# Mutating a helical minibinder against a four helix bundle protein

The surface covered here is on a four helix bundle protein. It combines the stretch near the start of the target's chain, part loop and part helix, with one face of a later helix. Together they offer greasy side chains, exposed backbone and several charged groups. The binder is a 65-residue minibinder made of helices.

Target sequence: MVKINRFEDLVAWQEARKLTNMVYWSCSGKDLSLENQIKRSAVSVMANIAEGFGRFGLRDSRQFYVTARGSVAETQSHLYVMLDSKYIDEIKFTRLYEQSRSVYKILNGLISQTVKLINRNSNN

Starting design: DARRLLNWLFQARVSKNPKYAKIAGELIKSQPPDIAAVASEALAAIKRGDDEESERLEDELIEMV

Modelled complex:
């Protein structure tokens, strides 16, 4: 039976992985500096989610999830530059941005649940 | 434990994938009756797409653990 307590089982991580793949497939080599920045921020979302899951303390987990959310926002900012520079069209931009919004919403829910659990434990 | 159940209910709600709802349903079977009752209601709300009610019930579960 496959264990159910792995970061690969997190929907947040799965959706971040989809976003990252879409980012990589949208990069054509026309602007390596920008493309490296958006790739790095997308990969950082995945990495921070996985690391937050692996922490013992809820406060440590929350911090990594907050950092992951910040990396989503950074990715979103880079998407506008790709659109404005015409490296991606409006259809590709919309698909990428909607995927990033999905990741952002899931991270907000994950952070909110983590904060509520922190507060419950602190109050005993 | 109940925190694992909360995680799987969250995953079921955000994914809309029946696989996660099934896993949550199995974990409910091992919970104390009061937790199982609230979690079952949350899972039912997830299955009918009532995210607002499911979130409310998930919040209730957090206070019970």

All structures and binding effects described here are computer predictions; none has been measured.

In the starting design, the binder's first helix did most of the work. R4 and W8 lay against the target's I4, F10 sat on I106, G109 and L110, and Q11 hydrogen-bonded to the backbone of D9 and V11. V14, S15 and Y20 also met V11. On the binder's last helix, D59 paired with K116, I62 rested on K116 and L117, and E63 reached R120. Each variant below changed the best design so far.

## R to A at position 4

This mutation was on the first helix, near the target's opening loop. The variant was predicted to bind better than the starting design, and it became the best design so far. R4 had lain along the target's I4 and N5, while A4 only grazed N5. Contact was lost, so the gain did not come from new interactions. One possible inference is that a long charged chain was a poor partner for greasy I4.

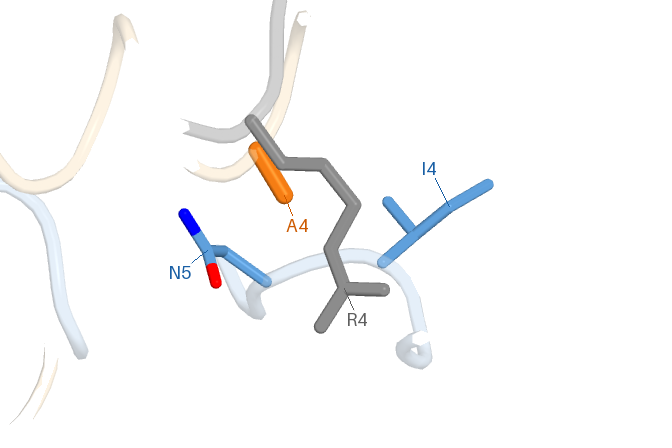
Close-up of R to A at position 4, with the old side chain in gray, the new one in orange and the target's I4 and N5 in blue. Only one of the repeated predictions is pictured each time, with dashes for its possible hydrogen bonds; the description keeps to bonds found in a majority of the models.

## Q to M at position 11

Position 11 is in the middle of the first helix, facing the target's D9 to V11 stretch. The modelled interaction got much weaker, and the mutation was dropped. Q11 had hydrogen-bonded through its side chain to the backbone of D9 while resting on L10 and V11. The model could not place the variant reliably, so its new contacts cannot be read. Methionine is similar in length but cannot form that hydrogen bond, which probably mattered.

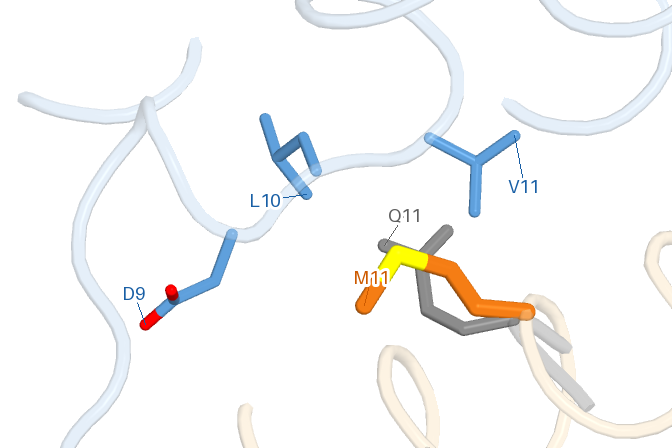
Close-up of Q to M at position 11, with the target's D9, L10 and V11.

## N to S at 7, Q to A at 11, V to I at 14, E to D at 58

Three of these mutations were on the first helix and one was on the last. The variant was expected to be a weaker binder, so none was kept. Before the change, Q11 held the backbone of D9, V14 rested on V11 and I106, and N7 and E58 made only light contact. No trustworthy arrangement emerged for the variant. Losing the glutamine's side-chain amide may have contributed, but the four mutations cannot be separated.

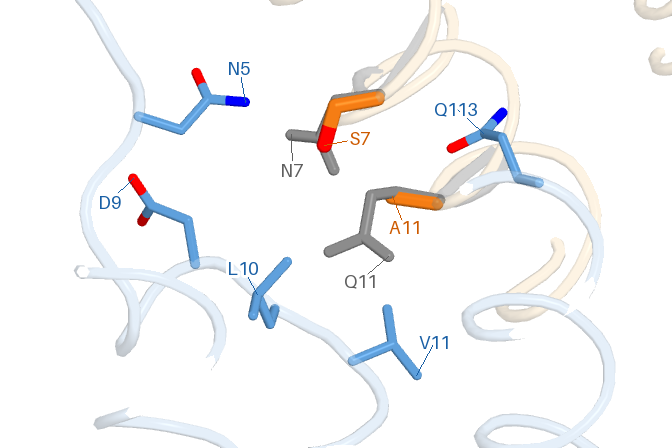
Close-up of Q to A at position 11 and N to S at position 7, laid onto the earlier design's pose, with the target's N5, D9, L10, V11 and Q113.

## E to Q at 63, V to I at 65

Both mutations were at the binder's tail end, near the target's R120. The variant was predicted to boost binding and became the best design so far. E63 had formed a salt bridge with R120 and a hydrogen bond to it from its own backbone; Q63 only skimmed R120 and N124. Residue 65 touched L117 and R120 lightly both before and after. The unmutated L6 now rested on Q113 and L117. These contacts do not clearly explain the gain, and neither mutation can claim it.

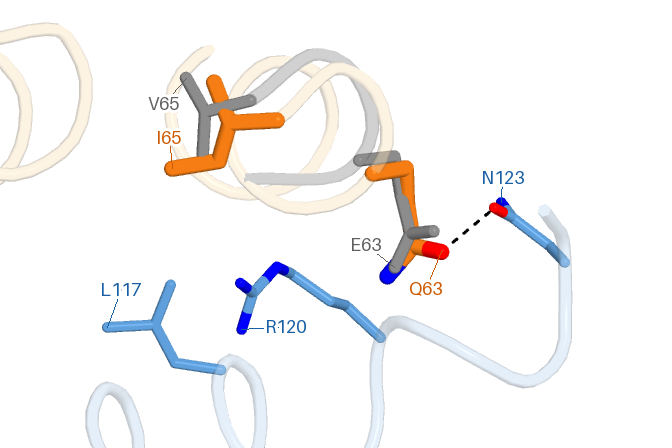
Close-up of E to Q at position 63 and V to I at position 65, with the target's L117, R120 and N123.

## I to E at position 62

This mutation was on the last helix, over the target's K116, L117 and R120. It was predicted to diminish binding severely and was not carried forward. I62 had been lying against all three residues, and the variant gave no dependable pose to compare. Two positive charges nearby might seem to invite a glutamate. The likely inference is that putting a charge where a greasy side chain had covered L117 cost more than those neighbors could repay.

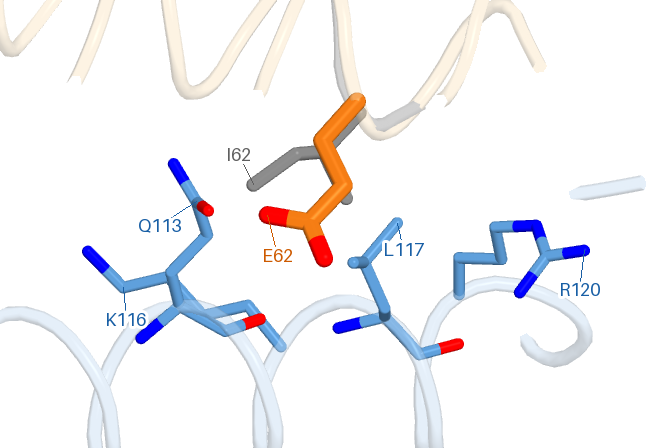
Close-up of I to E at position 62, laid onto the earlier design's pose, with the target's Q113, K116, L117 and R120.

## W to T at 8, Q to M at 11

These first-helix positions both face the target's opening stretch. The variant scored below the best design so far in the predictions and was set aside. W8 had hydrogen-bonded to N5 and lain against N5 and D9, while T8 merely brushed I4. M11 kept the contacts with L10 and V11 and added I4. The loss is therefore easier to trace to threonine, which is much smaller than tryptophan, though the pair was tested together.

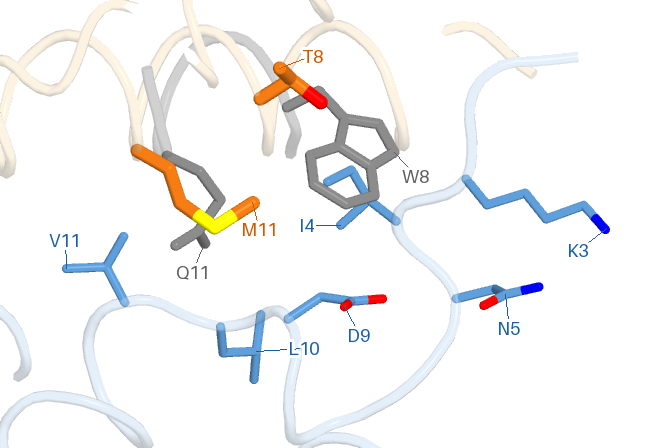
Close-up of Q to M at position 11 and W to T at position 8, with the target's K3, I4, N5, D9, L10 and V11.

## N to L at position 7

Position 7 is on the first helix, between the target's opening loop and its later helix. The mutation was expected to help, and the variant became the best design so far. N7 had only light contact with N5, L10, F53 and Q113, whereas L7 settled against I4 and L10. W8 and Q11 also moved onto I4, though W8 lost its hydrogen bond to N5. The plain inference is that a greasy side chain suits these greasy neighbors better than an amide.

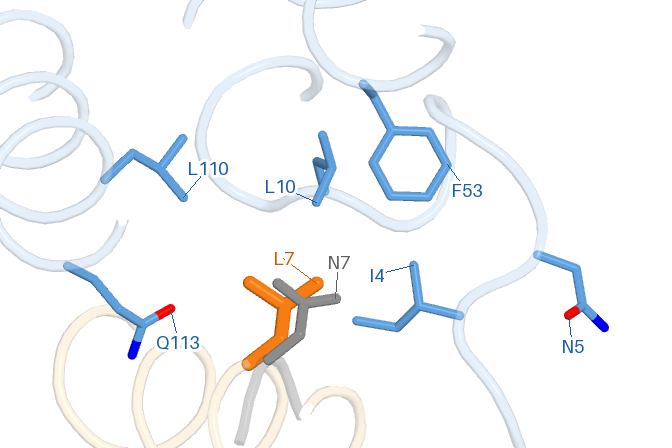
Close-up of N to L at position 7, with the target's I4, N5, L10, F53, L110 and Q113.

## R to K at 3, W to F at 8, F to V at 10, L to I at 27

Three mutations were on the first helix and the last was on the second. The modelled interaction became far weaker, and all four were dropped. W8 had rested on the target's K3 and I4, and F10 on I106, G109 and L110; R3 and L27 had only slight contact. The variant's pose was too uncertain to interpret. Valine is much smaller than phenylalanine and may have filled the space at position 10 poorly, but no variant tested that alone.

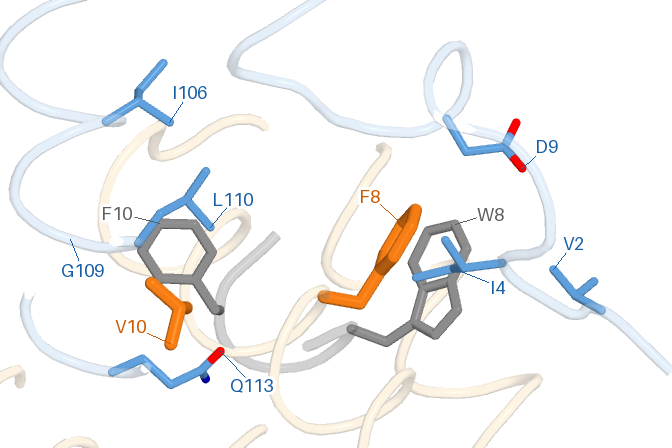
Close-up of F to V at position 10 and W to F at position 8, with the target's V2, I4, D9, I106, G109, L110 and Q113.

## Q to Y at position 11

Here the mid-helix glutamine was replaced by a large aromatic residue. The variant was expected to be a much weaker binder, and Q11 stayed. That glutamine had hydrogen-bonded to the backbone of D9 and V11 and rested on I4, L10 and V11. No reliable pose replaced this arrangement. Tyrosine can also hydrogen-bond, so polarity alone was evidently not enough; its bulk is the probable problem.

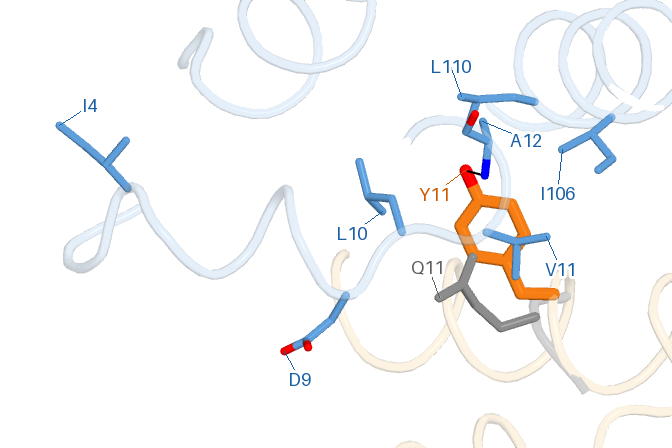
Close-up of Q to Y at position 11, with the target's I4, D9, L10, V11, A12, I106 and L110.

## K to R at position 22

This mutation on the second helix swapped one positive side chain for another. Predicted binding was essentially unchanged, and the best design so far stayed as it was. Neither K22 nor R22 had any lasting contact with the target. A like-for-like charge swap away from the interface would be expected to matter little.

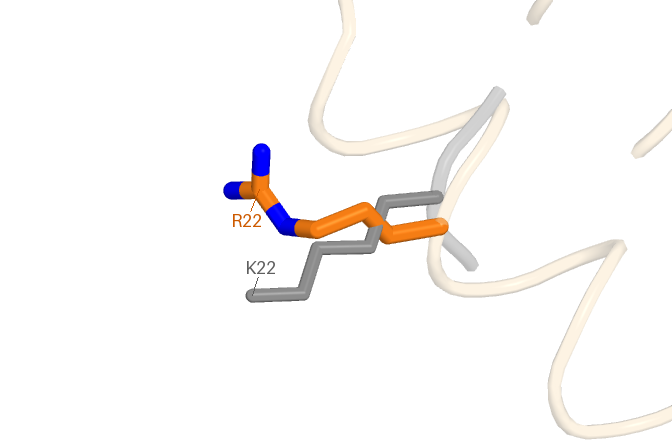
Close-up of K to R at position 22, where no target residue is close enough to be drawn.

## L to M at position 7

This mutation replaced the leucine introduced earlier with another greasy residue. The variant was predicted to bind about as well as its parent, so L7 was retained. L7 had rested on the target's I4 and L10, while M7 leaned on L110 instead. Both side chains are greasy and of similar size, which may be why one set of contacts could stand in for the other.

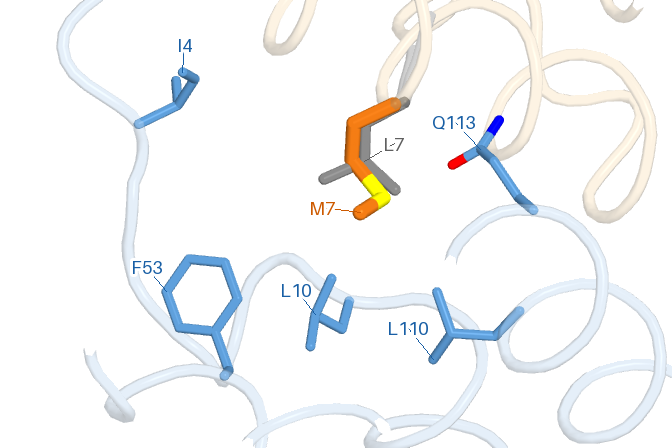
Close-up of L to M at position 7, with the target's I4, L10, F53, L110 and Q113.

## L to Q at 6, W to V at 8, S to I at 15, I to E at 62

Three mutations were on the first helix and one was on the last. The variant was predicted to bind far worse, and none was carried forward. I62 had lain against K116, L117 and R120, and W8 against K3 and I4, while L6 and S15 made light contact. The new pose could not be trusted. I to E at position 62 had already carried a large predicted penalty alone, so it may account for much of this one; the other three remain unresolved.

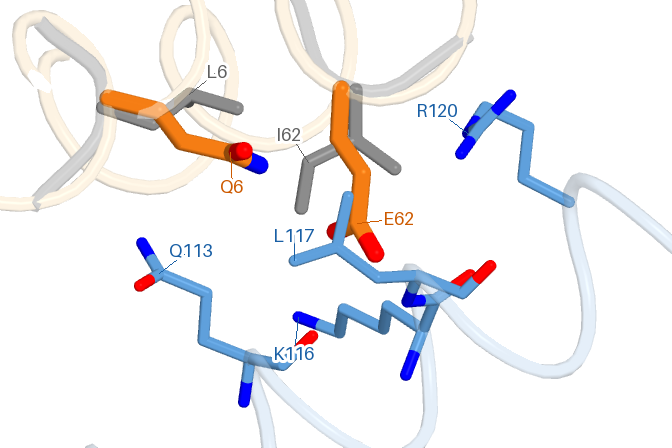
Close-up of I to E at position 62 and L to Q at position 6, laid onto the earlier design's pose, with the target's Q113, K116, L117 and R120.

## A to M at 4, W to Y at 8, S to R at 30, A to G at 39

Two mutations were on the first helix, one on the second and one on the third. The modelled interaction got stronger, and the variant became the best design so far. M4 rested on the target's I4, where A4 had made no steady contact. W8 had packed against K3 and I4; Y8 lay on I4 and D9, with side-chain hydrogen bonds to D9 and to the backbone of I4. K19 and Y20 also engaged D9, and L7 shifted from I4 to F53. R30 barely reached V2, and G39 touched nothing. Tyrosine's added polarity plausibly helped near D9, but the mutations were not tested separately.

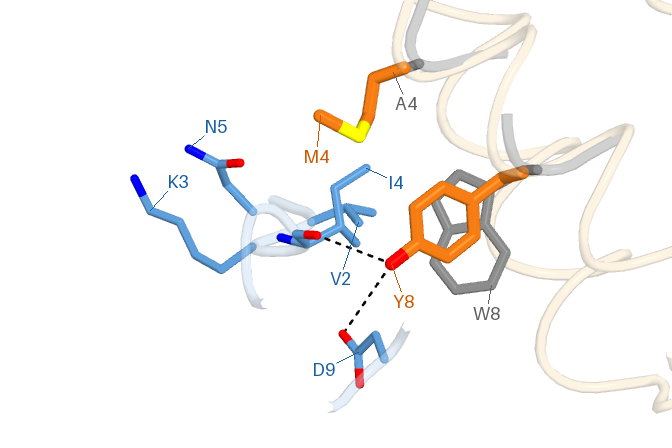
Close-up of W to Y at position 8 and A to M at position 4, with the target's V2, K3, I4, N5 and D9.

## L to W at 6, I to R at 65

These mutations were at opposite ends of the binder's chain, yet both positions contact the target's L117. The variant was predicted to lose a great deal of binding and was rejected. W6 kept L6's contacts with Q113 and L117. I65 had rested on L117 and hydrogen-bonded to R120 through its own backbone; R65 only brushed R120 and N124. Placing a positive charge near R120 is a likely cost, although contacts with D9 and F53 were also lost and the two mutations came together.

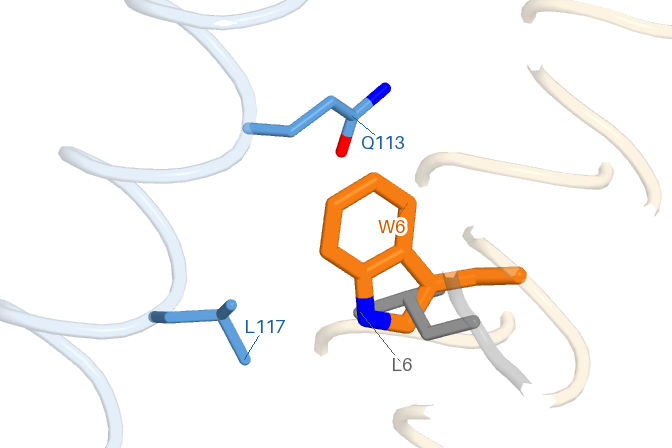
Close-up of L to W at position 6, with the target's Q113 and L117.

## R to Q at 3, I to V at 65

The first mutation was at the start of the first helix and the second was at the binder's last residue. The predictions showed no real difference, so neither was adopted. R3 had lain on L58 with its charge uncomfortably close to R120, while Q3 touched L58, L117 and R120 lightly. V65 lost I65's firmer hold on L117 and its backbone hydrogen bond to R120. Relief from like charges may have offset the lost contact.

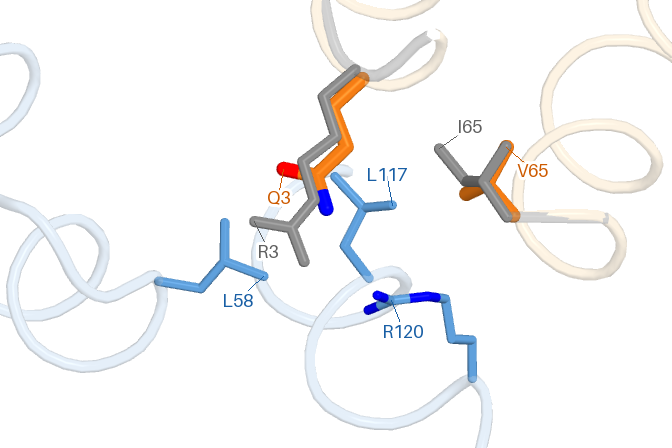
Close-up of R to Q at position 3 and I to V at position 65, with the target's L58, L117 and R120.

## Q to T at position 11

This mutation put a shorter polar residue at the center of the first helix. It was expected to hurt binding badly, and Q11 was kept. Q11 had hydrogen-bonded to the backbone of D9 and V11 and rested on L10 and V11; T11 only grazed those three residues. Threonine is polar too, so its shorter reach is the likely reason.

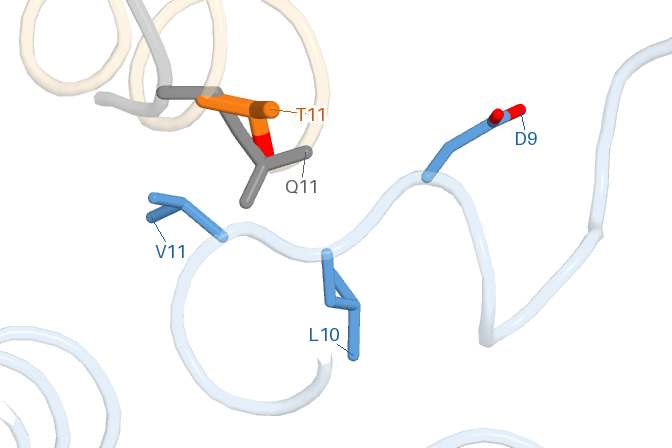
Close-up of Q to T at position 11, with the target's D9, L10 and V11.

## L to M at position 7, in the newer background

The same swap was tried again, now alongside M4, Y8, R30 and G39. This time the variant was predicted to bind less well, and L7 stayed. L7 had rested on L10 and F53, whereas M7 made only loose contact with I4, L10, L110 and Q113. Y8 and K19 also lost their links to D9. Leucine seems to fit this version of the interface better, though the contacts do not show why the surroundings changed the result.

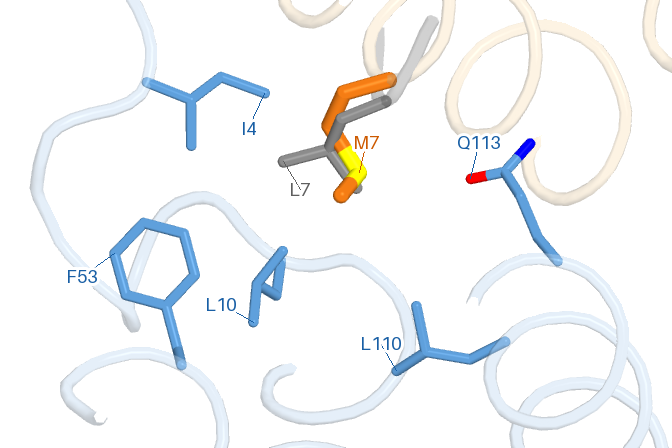
Close-up of L to M at position 7 in the newer background, with the target's I4, L10, F53, L110 and Q113.

## The final design

The best design overall was the variant that introduced M4, Y8, R30 and G39, which also carried L7, Q63 and I65 from earlier steps. It is predicted to bind far better than the starting design.

Final design: DARMLLLYLFQARVSKNPKYAKIAGELIKRQPPDIAAVGSEALAAIKRGDDEESERLEDELIQMI

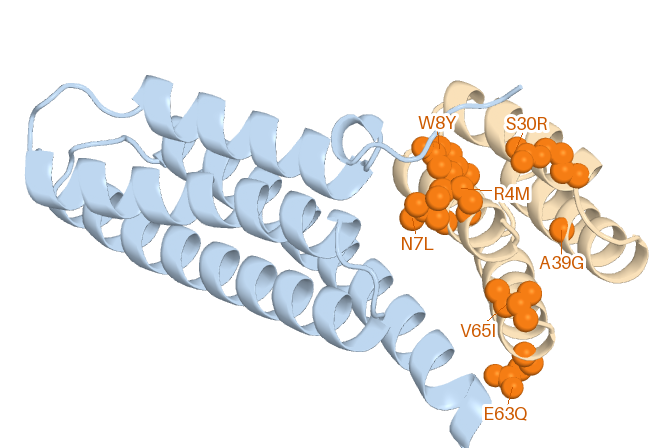
The whole final complex, with the target in pale blue, the binder in pale orange and the side chains that differ from the start as orange spheres.

## What this target wants from a binder

The predictions favor a first helix that carries most of the interface. Position 11 gives the clearest lesson: keep glutamine, which is long enough to reach the backbone of D9 and V11 and slim enough to fit. Methionine, tyrosine and threonine each brought a large predicted loss when tried alone.

Position 7 favors a greasy side chain over asparagine. Leucine is the safer choice, since methionine matched it in one background and fell behind in another. At position 4, replacing arginine with alanine was predicted to help. Methionine there and tyrosine at position 8 belong to the best design, but they arrived together, so their separate value is unknown. F10 fills the greasy patch around I106 and L110 and is worth keeping, although its replacement was never tested alone.

On the last helix, position 62 calls for a greasy residue such as isoleucine over L117, and glutamate should be avoided despite the nearby positive charges. At the tail, isoleucine and valine at position 65 both look tolerable, while arginine near R120 is a doubtful choice. D59, paired with K116, was never varied; its opposite charge makes it sensible to keep.